# Side-chain replacements in a minibinder against a TfoX C-terminal domain

A helical tryptophan, flanked in sequence by histidine and leucine, is the most distinctive residue of the binding site on this target, a TfoX C-terminal domain-containing protein from Gammaproteobacteria. The binder is an 82-residue helical miniprotein. All structures and binding outcomes here are computed, and none comes from an experiment.

Target sequence: MIKLADLPGLGPKSEQMLIESGVDSVEVLREIGSVRAFLRVKHNQGRVSLNLLYALEGALQGKHWLDIASEKKAELLMTLEEHEEVEKRLSDAY

Starting binder sequence: KLRDAAALFEELGFDPEAFGEQLDDLGPSAIEYFFKFLFKNKVSAKSLAKISGKILSRLSPKNQKIYKKEFAKFKKAVAAAQ

Initially, binder helix 1 reaches target Y54 and K73, helix 2 lies against target W65 and the G9–S14 stretch, and helix 3 covers target H64, L66, D67 and S70. Each variant is made from, and compared with, the working design, meaning the best so far. All replacements are in the binder.

## F37→M

The calculation disfavors F37→M in helix 3. The phenylalanine rests against target L66 and S70, whereas the methionine variant cannot be placed reliably. A flexible chain may substitute poorly for the flat ring, so F37 stays.

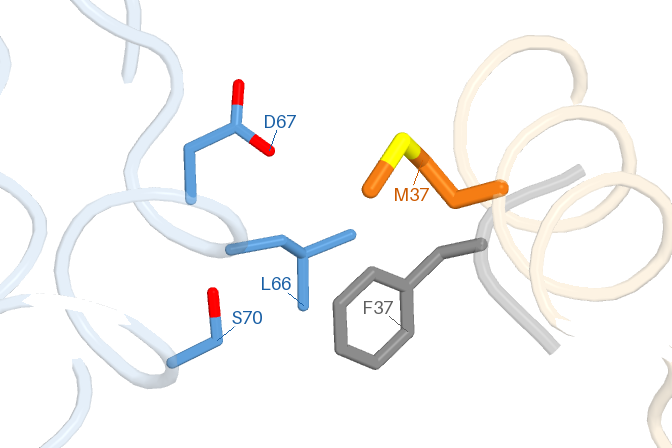
F37→M beside target L66, D67 and S70, with the old side chain gray, the new one orange and target residues blue. The close-ups each come from a single predicted structure, whose polar contacts are dashed; the text goes by what most predictions agree on, which may be fewer bonds.

## F14→L

With F14→L, in the loop after helix 1, computed binding is essentially unchanged. Phenylalanine touches target N51, Y54, W65, L66 and A69, while leucine keeps only Y54. The ring's wider reach apparently brings little net benefit. The replacement is not adopted.

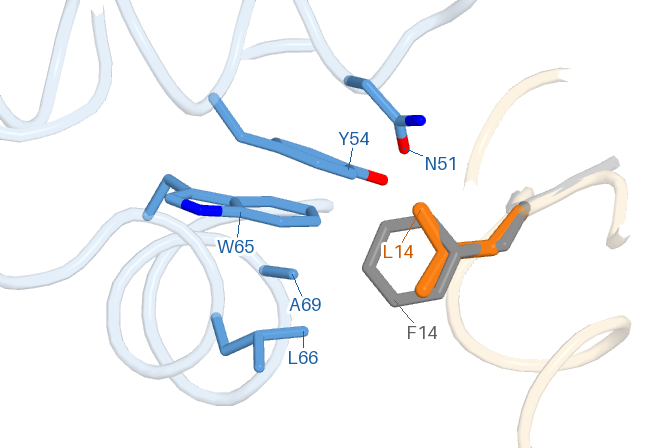
F14→L among target N51, Y54, W65, L66 and A69.

## E10→Y and F34→Y

Pairing E10→Y in helix 1 with F34→Y in helix 3 leaves the modelled interaction about as strong as before. Position 10 only grazes target K73 with either side chain, and position 34 loosens its contact with target L66. Both effects could be small, or they could cancel. Neither replacement is kept.

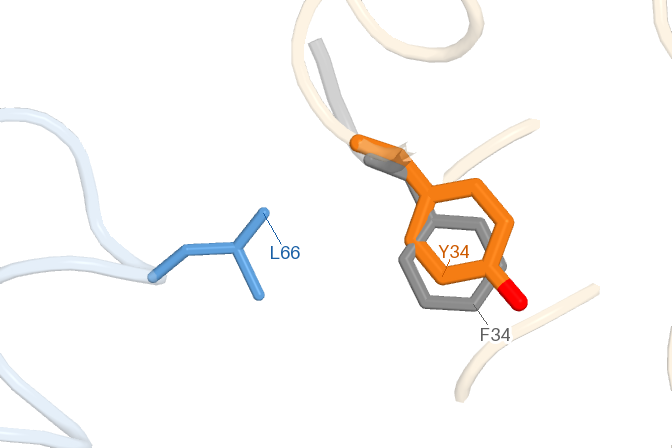
F34→Y next to target L66.

## K1→Q and N41→K

A variant carrying K1→Q at the N-terminus and N41→K in helix 3 is predicted to bind better. Position 1 makes no lasting target contact before or after. N41 makes none either, but the longer lysine hydrogen-bonds to target S70. That bond is a plausible cause, although the replacements are not tested separately. Both enter the working design.

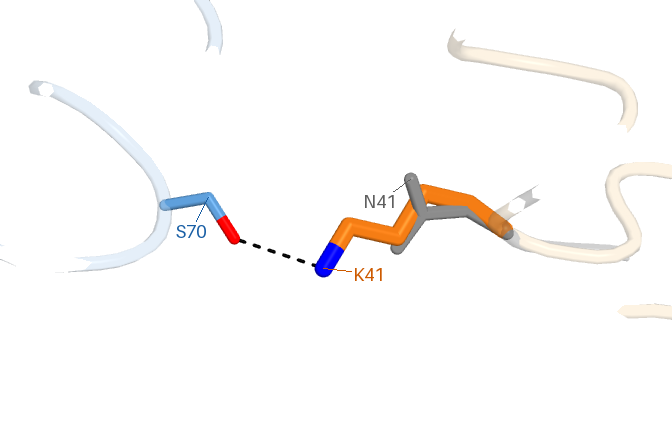
N41→K next to target S70.

## F37→L

Computed binding drops sharply with F37→L. As with methionine, no dependable bound arrangement emerges to compare with the ring's packing against target L66 and S70. Since leucine is also hydrophobic, the result suggests that shape matters here. F37 is retained.

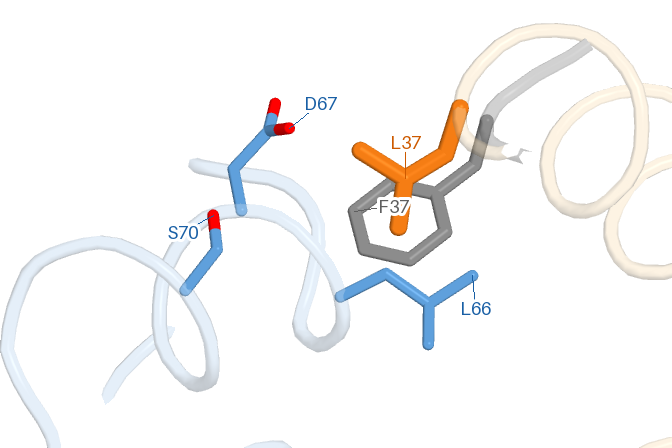
F37→L with target L66, D67 and S70.

## A18→Y

A18→Y in helix 2 weakens the modelled interaction. Alanine just brushes target S49 and N51. Tyrosine settles against S49, but binder Q22 loses its hydrogen bond to the target G9 backbone. The bulky ring may shift the helix at a cost that outweighs its new contact, and A18 stays.

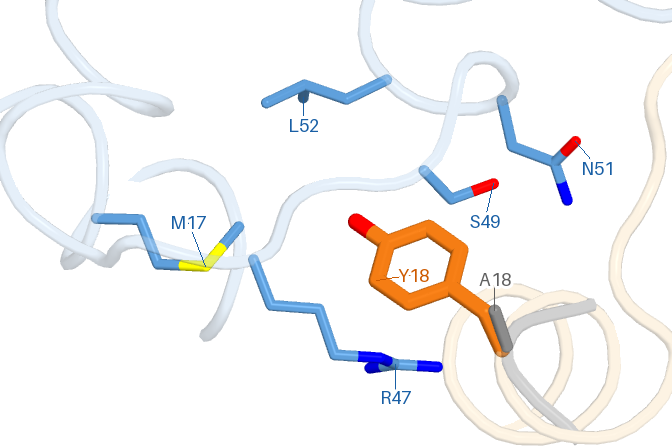
A18→Y near target R47, S49, N51 and L52.

## L26→Y

The helix 2 variant L26→Y is predicted to bind worse. Leucine fits against target G9, L10 and W65. Tyrosine preserves those contacts and adds a hydrogen bond to the G9 backbone, so the contacts alone do not explain the decline. The working design keeps leucine.

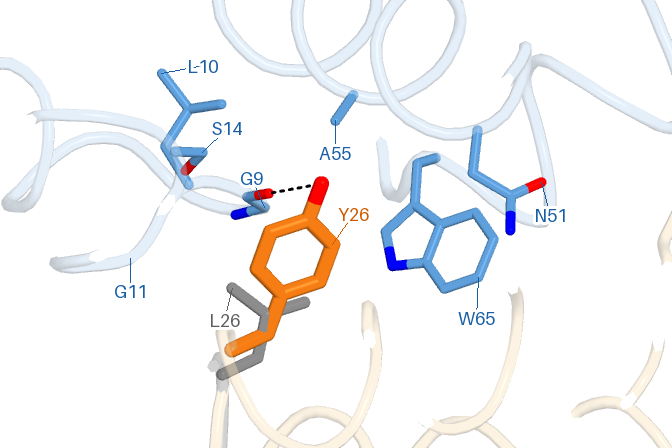
L26→Y near target G9, L10, G11 and W65.

## F37→Y

F37→Y is disfavored by the calculation. The ring still meets target L66, and a hydrogen bond replaces its packing against target S70, but binder F34 loses contact with L66. Accommodating the hydroxyl may disturb neighboring residues on helix 3. The variant is set aside.

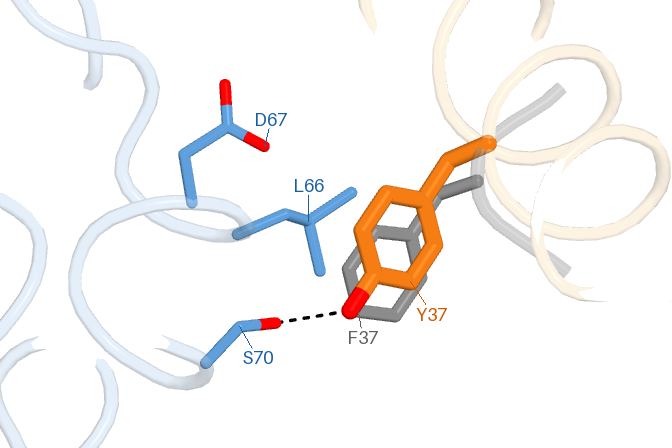
F37→Y beside target L66, D67 and S70.

## F19→V

With F19→V in helix 2, the modelled interaction gets much stronger. Phenylalanine lies against target W65 and L66, while the compact valine touches only W65. Elsewhere, binder Y33 gains packing against target D67, and binder F14 lets go of target N51. One interpretation is that the large ring crowds the interface and valine lets the helices seat better. V19 is carried forward.

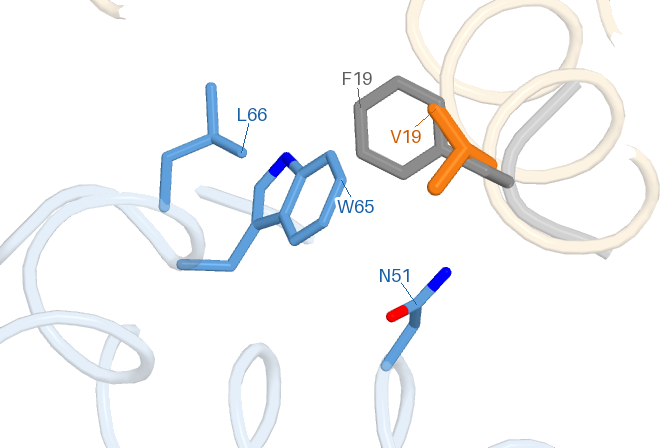
F19→V with target N51, W65 and L66.

## F37→Y in the V19 design

Applied to the updated working design, F37→Y again lowers computed binding. Tyrosine keeps the target L66 contact and hydrogen-bonds to target S70, while binder K41 loses its own bond to that serine. In both backgrounds the new bond comes with a neighbor's loss, suggesting that the hydroxyl fits awkwardly. F37 remains.

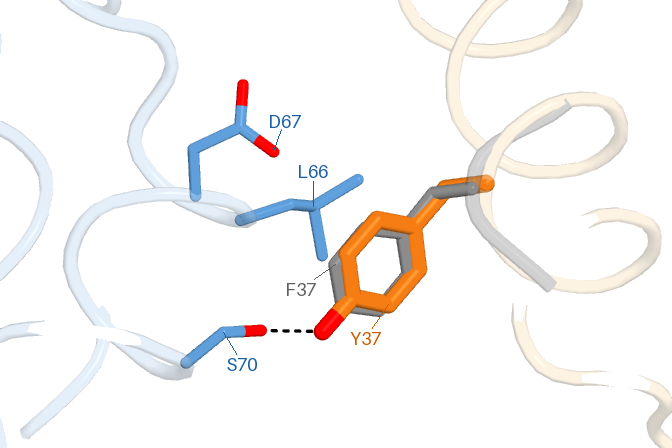
F37→Y shown with target L66, D67 and S70.

## K36→E and K41→M

Together, K36→E and K41→M in helix 3 weaken the modelled interaction. Position 36 has no persistent target contact in either form. Methionine lacks lysine's amino group and loses the hydrogen bond to target S70, and a new salt bridge between binder K40 and target D67 apparently fails to compensate. This fits a useful role for K41, though the charge reversal at 36 may also matter. Neither replacement is adopted.

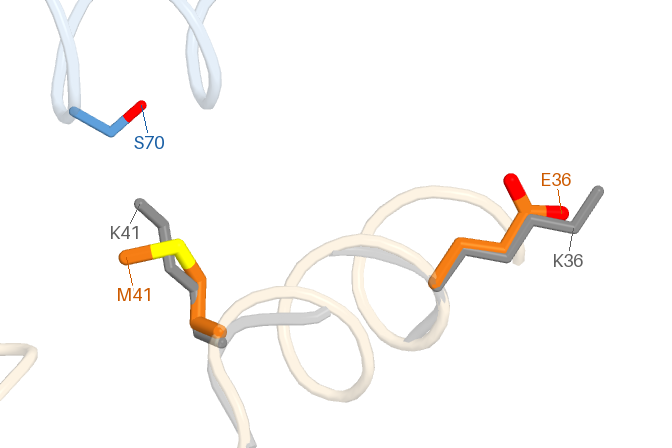
K41→M and K36→E, with target S70.

## L12→D

The calculation strongly disfavors L12→D in helix 1. The backbone hydrogen bond to target Y54 survives, but binder Q22 loses its bond to target G9. A carboxylate is costly to remove from water, and placing one where leucine sat may unsettle the wider interface. L12 stays.

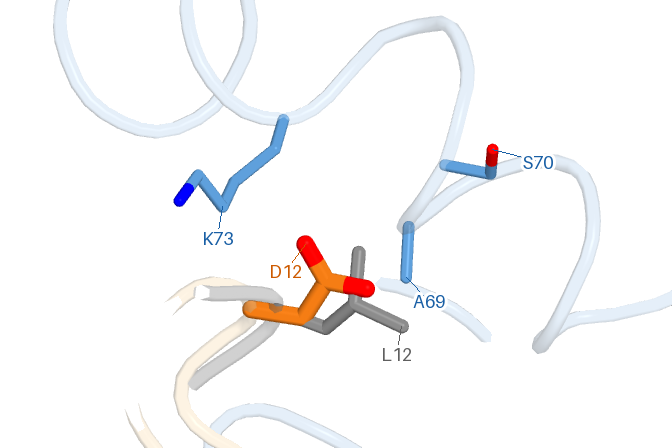
L12→D near target A69, S70 and K73.

## Q22→Y

Q22→Y in helix 2 gives a variant predicted to bind far worse. Glutamine hydrogen-bonds to the target G9 backbone and leans on target W65. Tyrosine trades these for contacts with target N51 and A55, and binder Y33 stops packing against target D67. The slender amide probably suits this space better than a rigid ring, and it is retained.

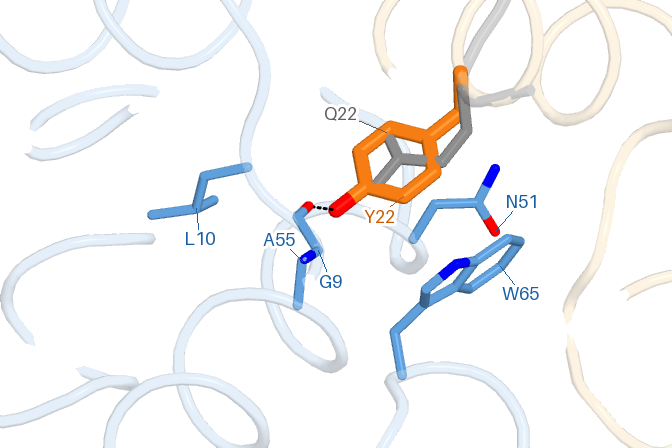
Q22→Y among target G9, L10, N51, A55 and W65.

## Y33→L

Computed binding goes down with Y33→L in helix 3. Tyrosine spans target H64, L66 and D67 and hydrogen-bonds to D67. Leucine, shorter and without a hydroxyl, only skims H64 and L66, and the bond from binder K41 to target S70 also disappears. Both reach and polarity seem useful here, so Y33 stays.

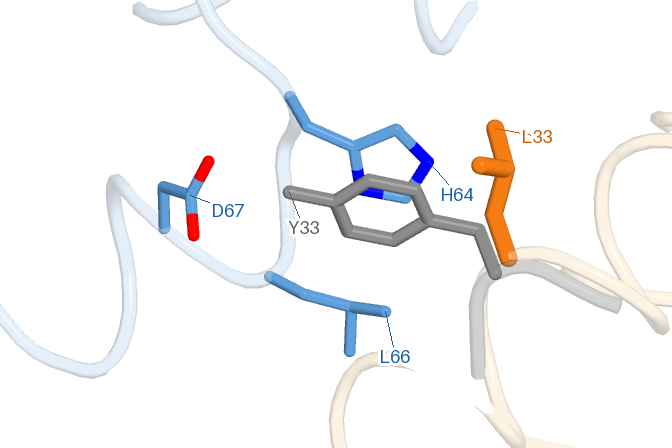
Y33→L beside target H64, L66 and D67.

## F14→M

The loop replacement F14→M is favored by the calculation. Phenylalanine touches target Y54, W65, L66 and A69, whereas methionine keeps only L66, and binder Y33 loses its own L66 contact. These losses do not explain the gain. An unbranched, flexible chain may fit more easily than phenylalanine or leucine, although leucine was assessed in an earlier background containing F19. M14 joins the working design.

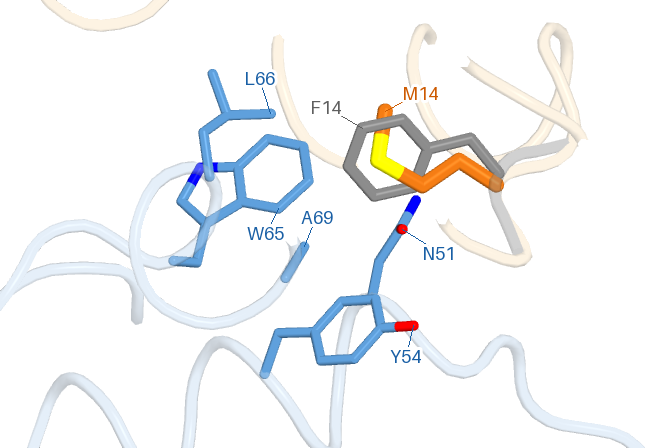
F14→M among target N51, Y54, W65, L66 and A69.

## Q22→Y and L23→M

Combining Q22→Y and L23→M in helix 2 makes the modelled interaction much weaker. This time tyrosine preserves glutamine's bond to the target G9 backbone and its W65 contact, adding packing against target G9, N51 and A55. Position 23 stays at the fringe of W65, while binder D25 loses its hydrogen bond to the target G11 backbone. Because Q22→Y also fares badly alone, the ring's bulk is the likelier cause, though M23 may contribute. Neither replacement is kept.

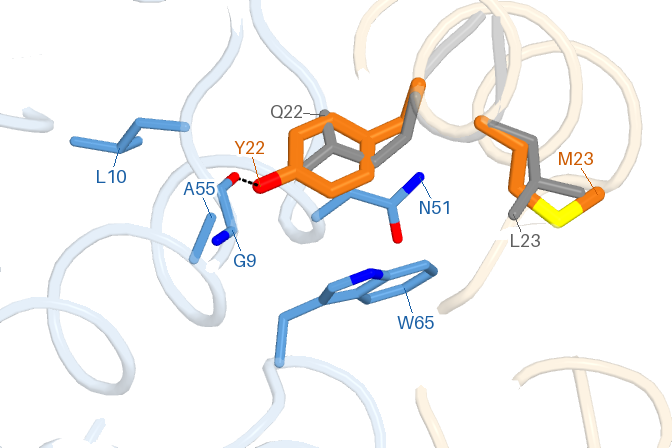
Q22→Y and L23→M with target G9, L10, N51, A55 and W65.

## The resulting design

The best design overall carries K1→Q, F14→M, F19→V and N41→K, and is predicted to bind far better than the start, with a confidently modelled interface.

Final binder sequence: QLRDAAALFEELGMDPEAVGEQLDDLGPSAIEYFFKFLFKKKVSAKSLAKISGKILSRLSPKNQKIYKKEFAKFKKAVAAAQ

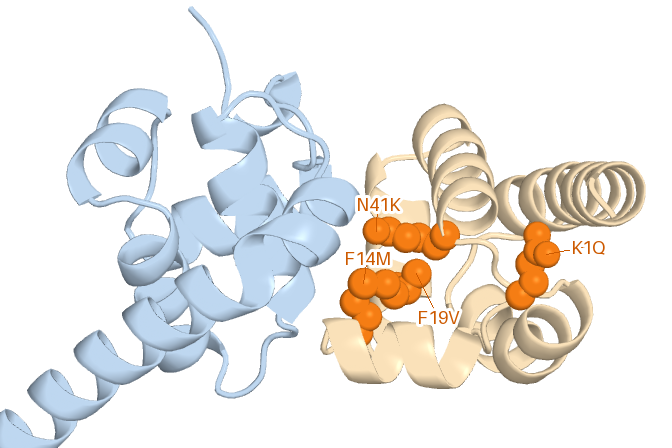
The whole final complex, with the target pale blue, the binder pale orange and side chains that differ from the start as orange spheres.

## What the predictions favor against this target

Around target W65 and L66, the predictions favor modest hydrophobic side chains, with valine at binder position 19 and methionine at 14 each preferred to phenylalanine. Along target G9–S14, they favor binder Q22 for its backbone-directed hydrogen bond and L26 for packing. In the final model, binder D25 also hydrogen-bonds to this stretch and D24 forms a salt bridge with target K13, though neither acid is varied.

On helix 3, the preferred arrangement has binder F37 against target L66 and S70, Y33 bonded to target D67 and, less certainly, K41 reaching target S70. On helix 1, binder L12 supplies a nonpolar contact with target A69.

The calculations argue against tyrosine at binder positions 18, 22, 26 and 37, methionine or leucine at 37, leucine at 33 and aspartate at 12. Overall, they favor side chains that fit the available space over those that merely touch more of the target.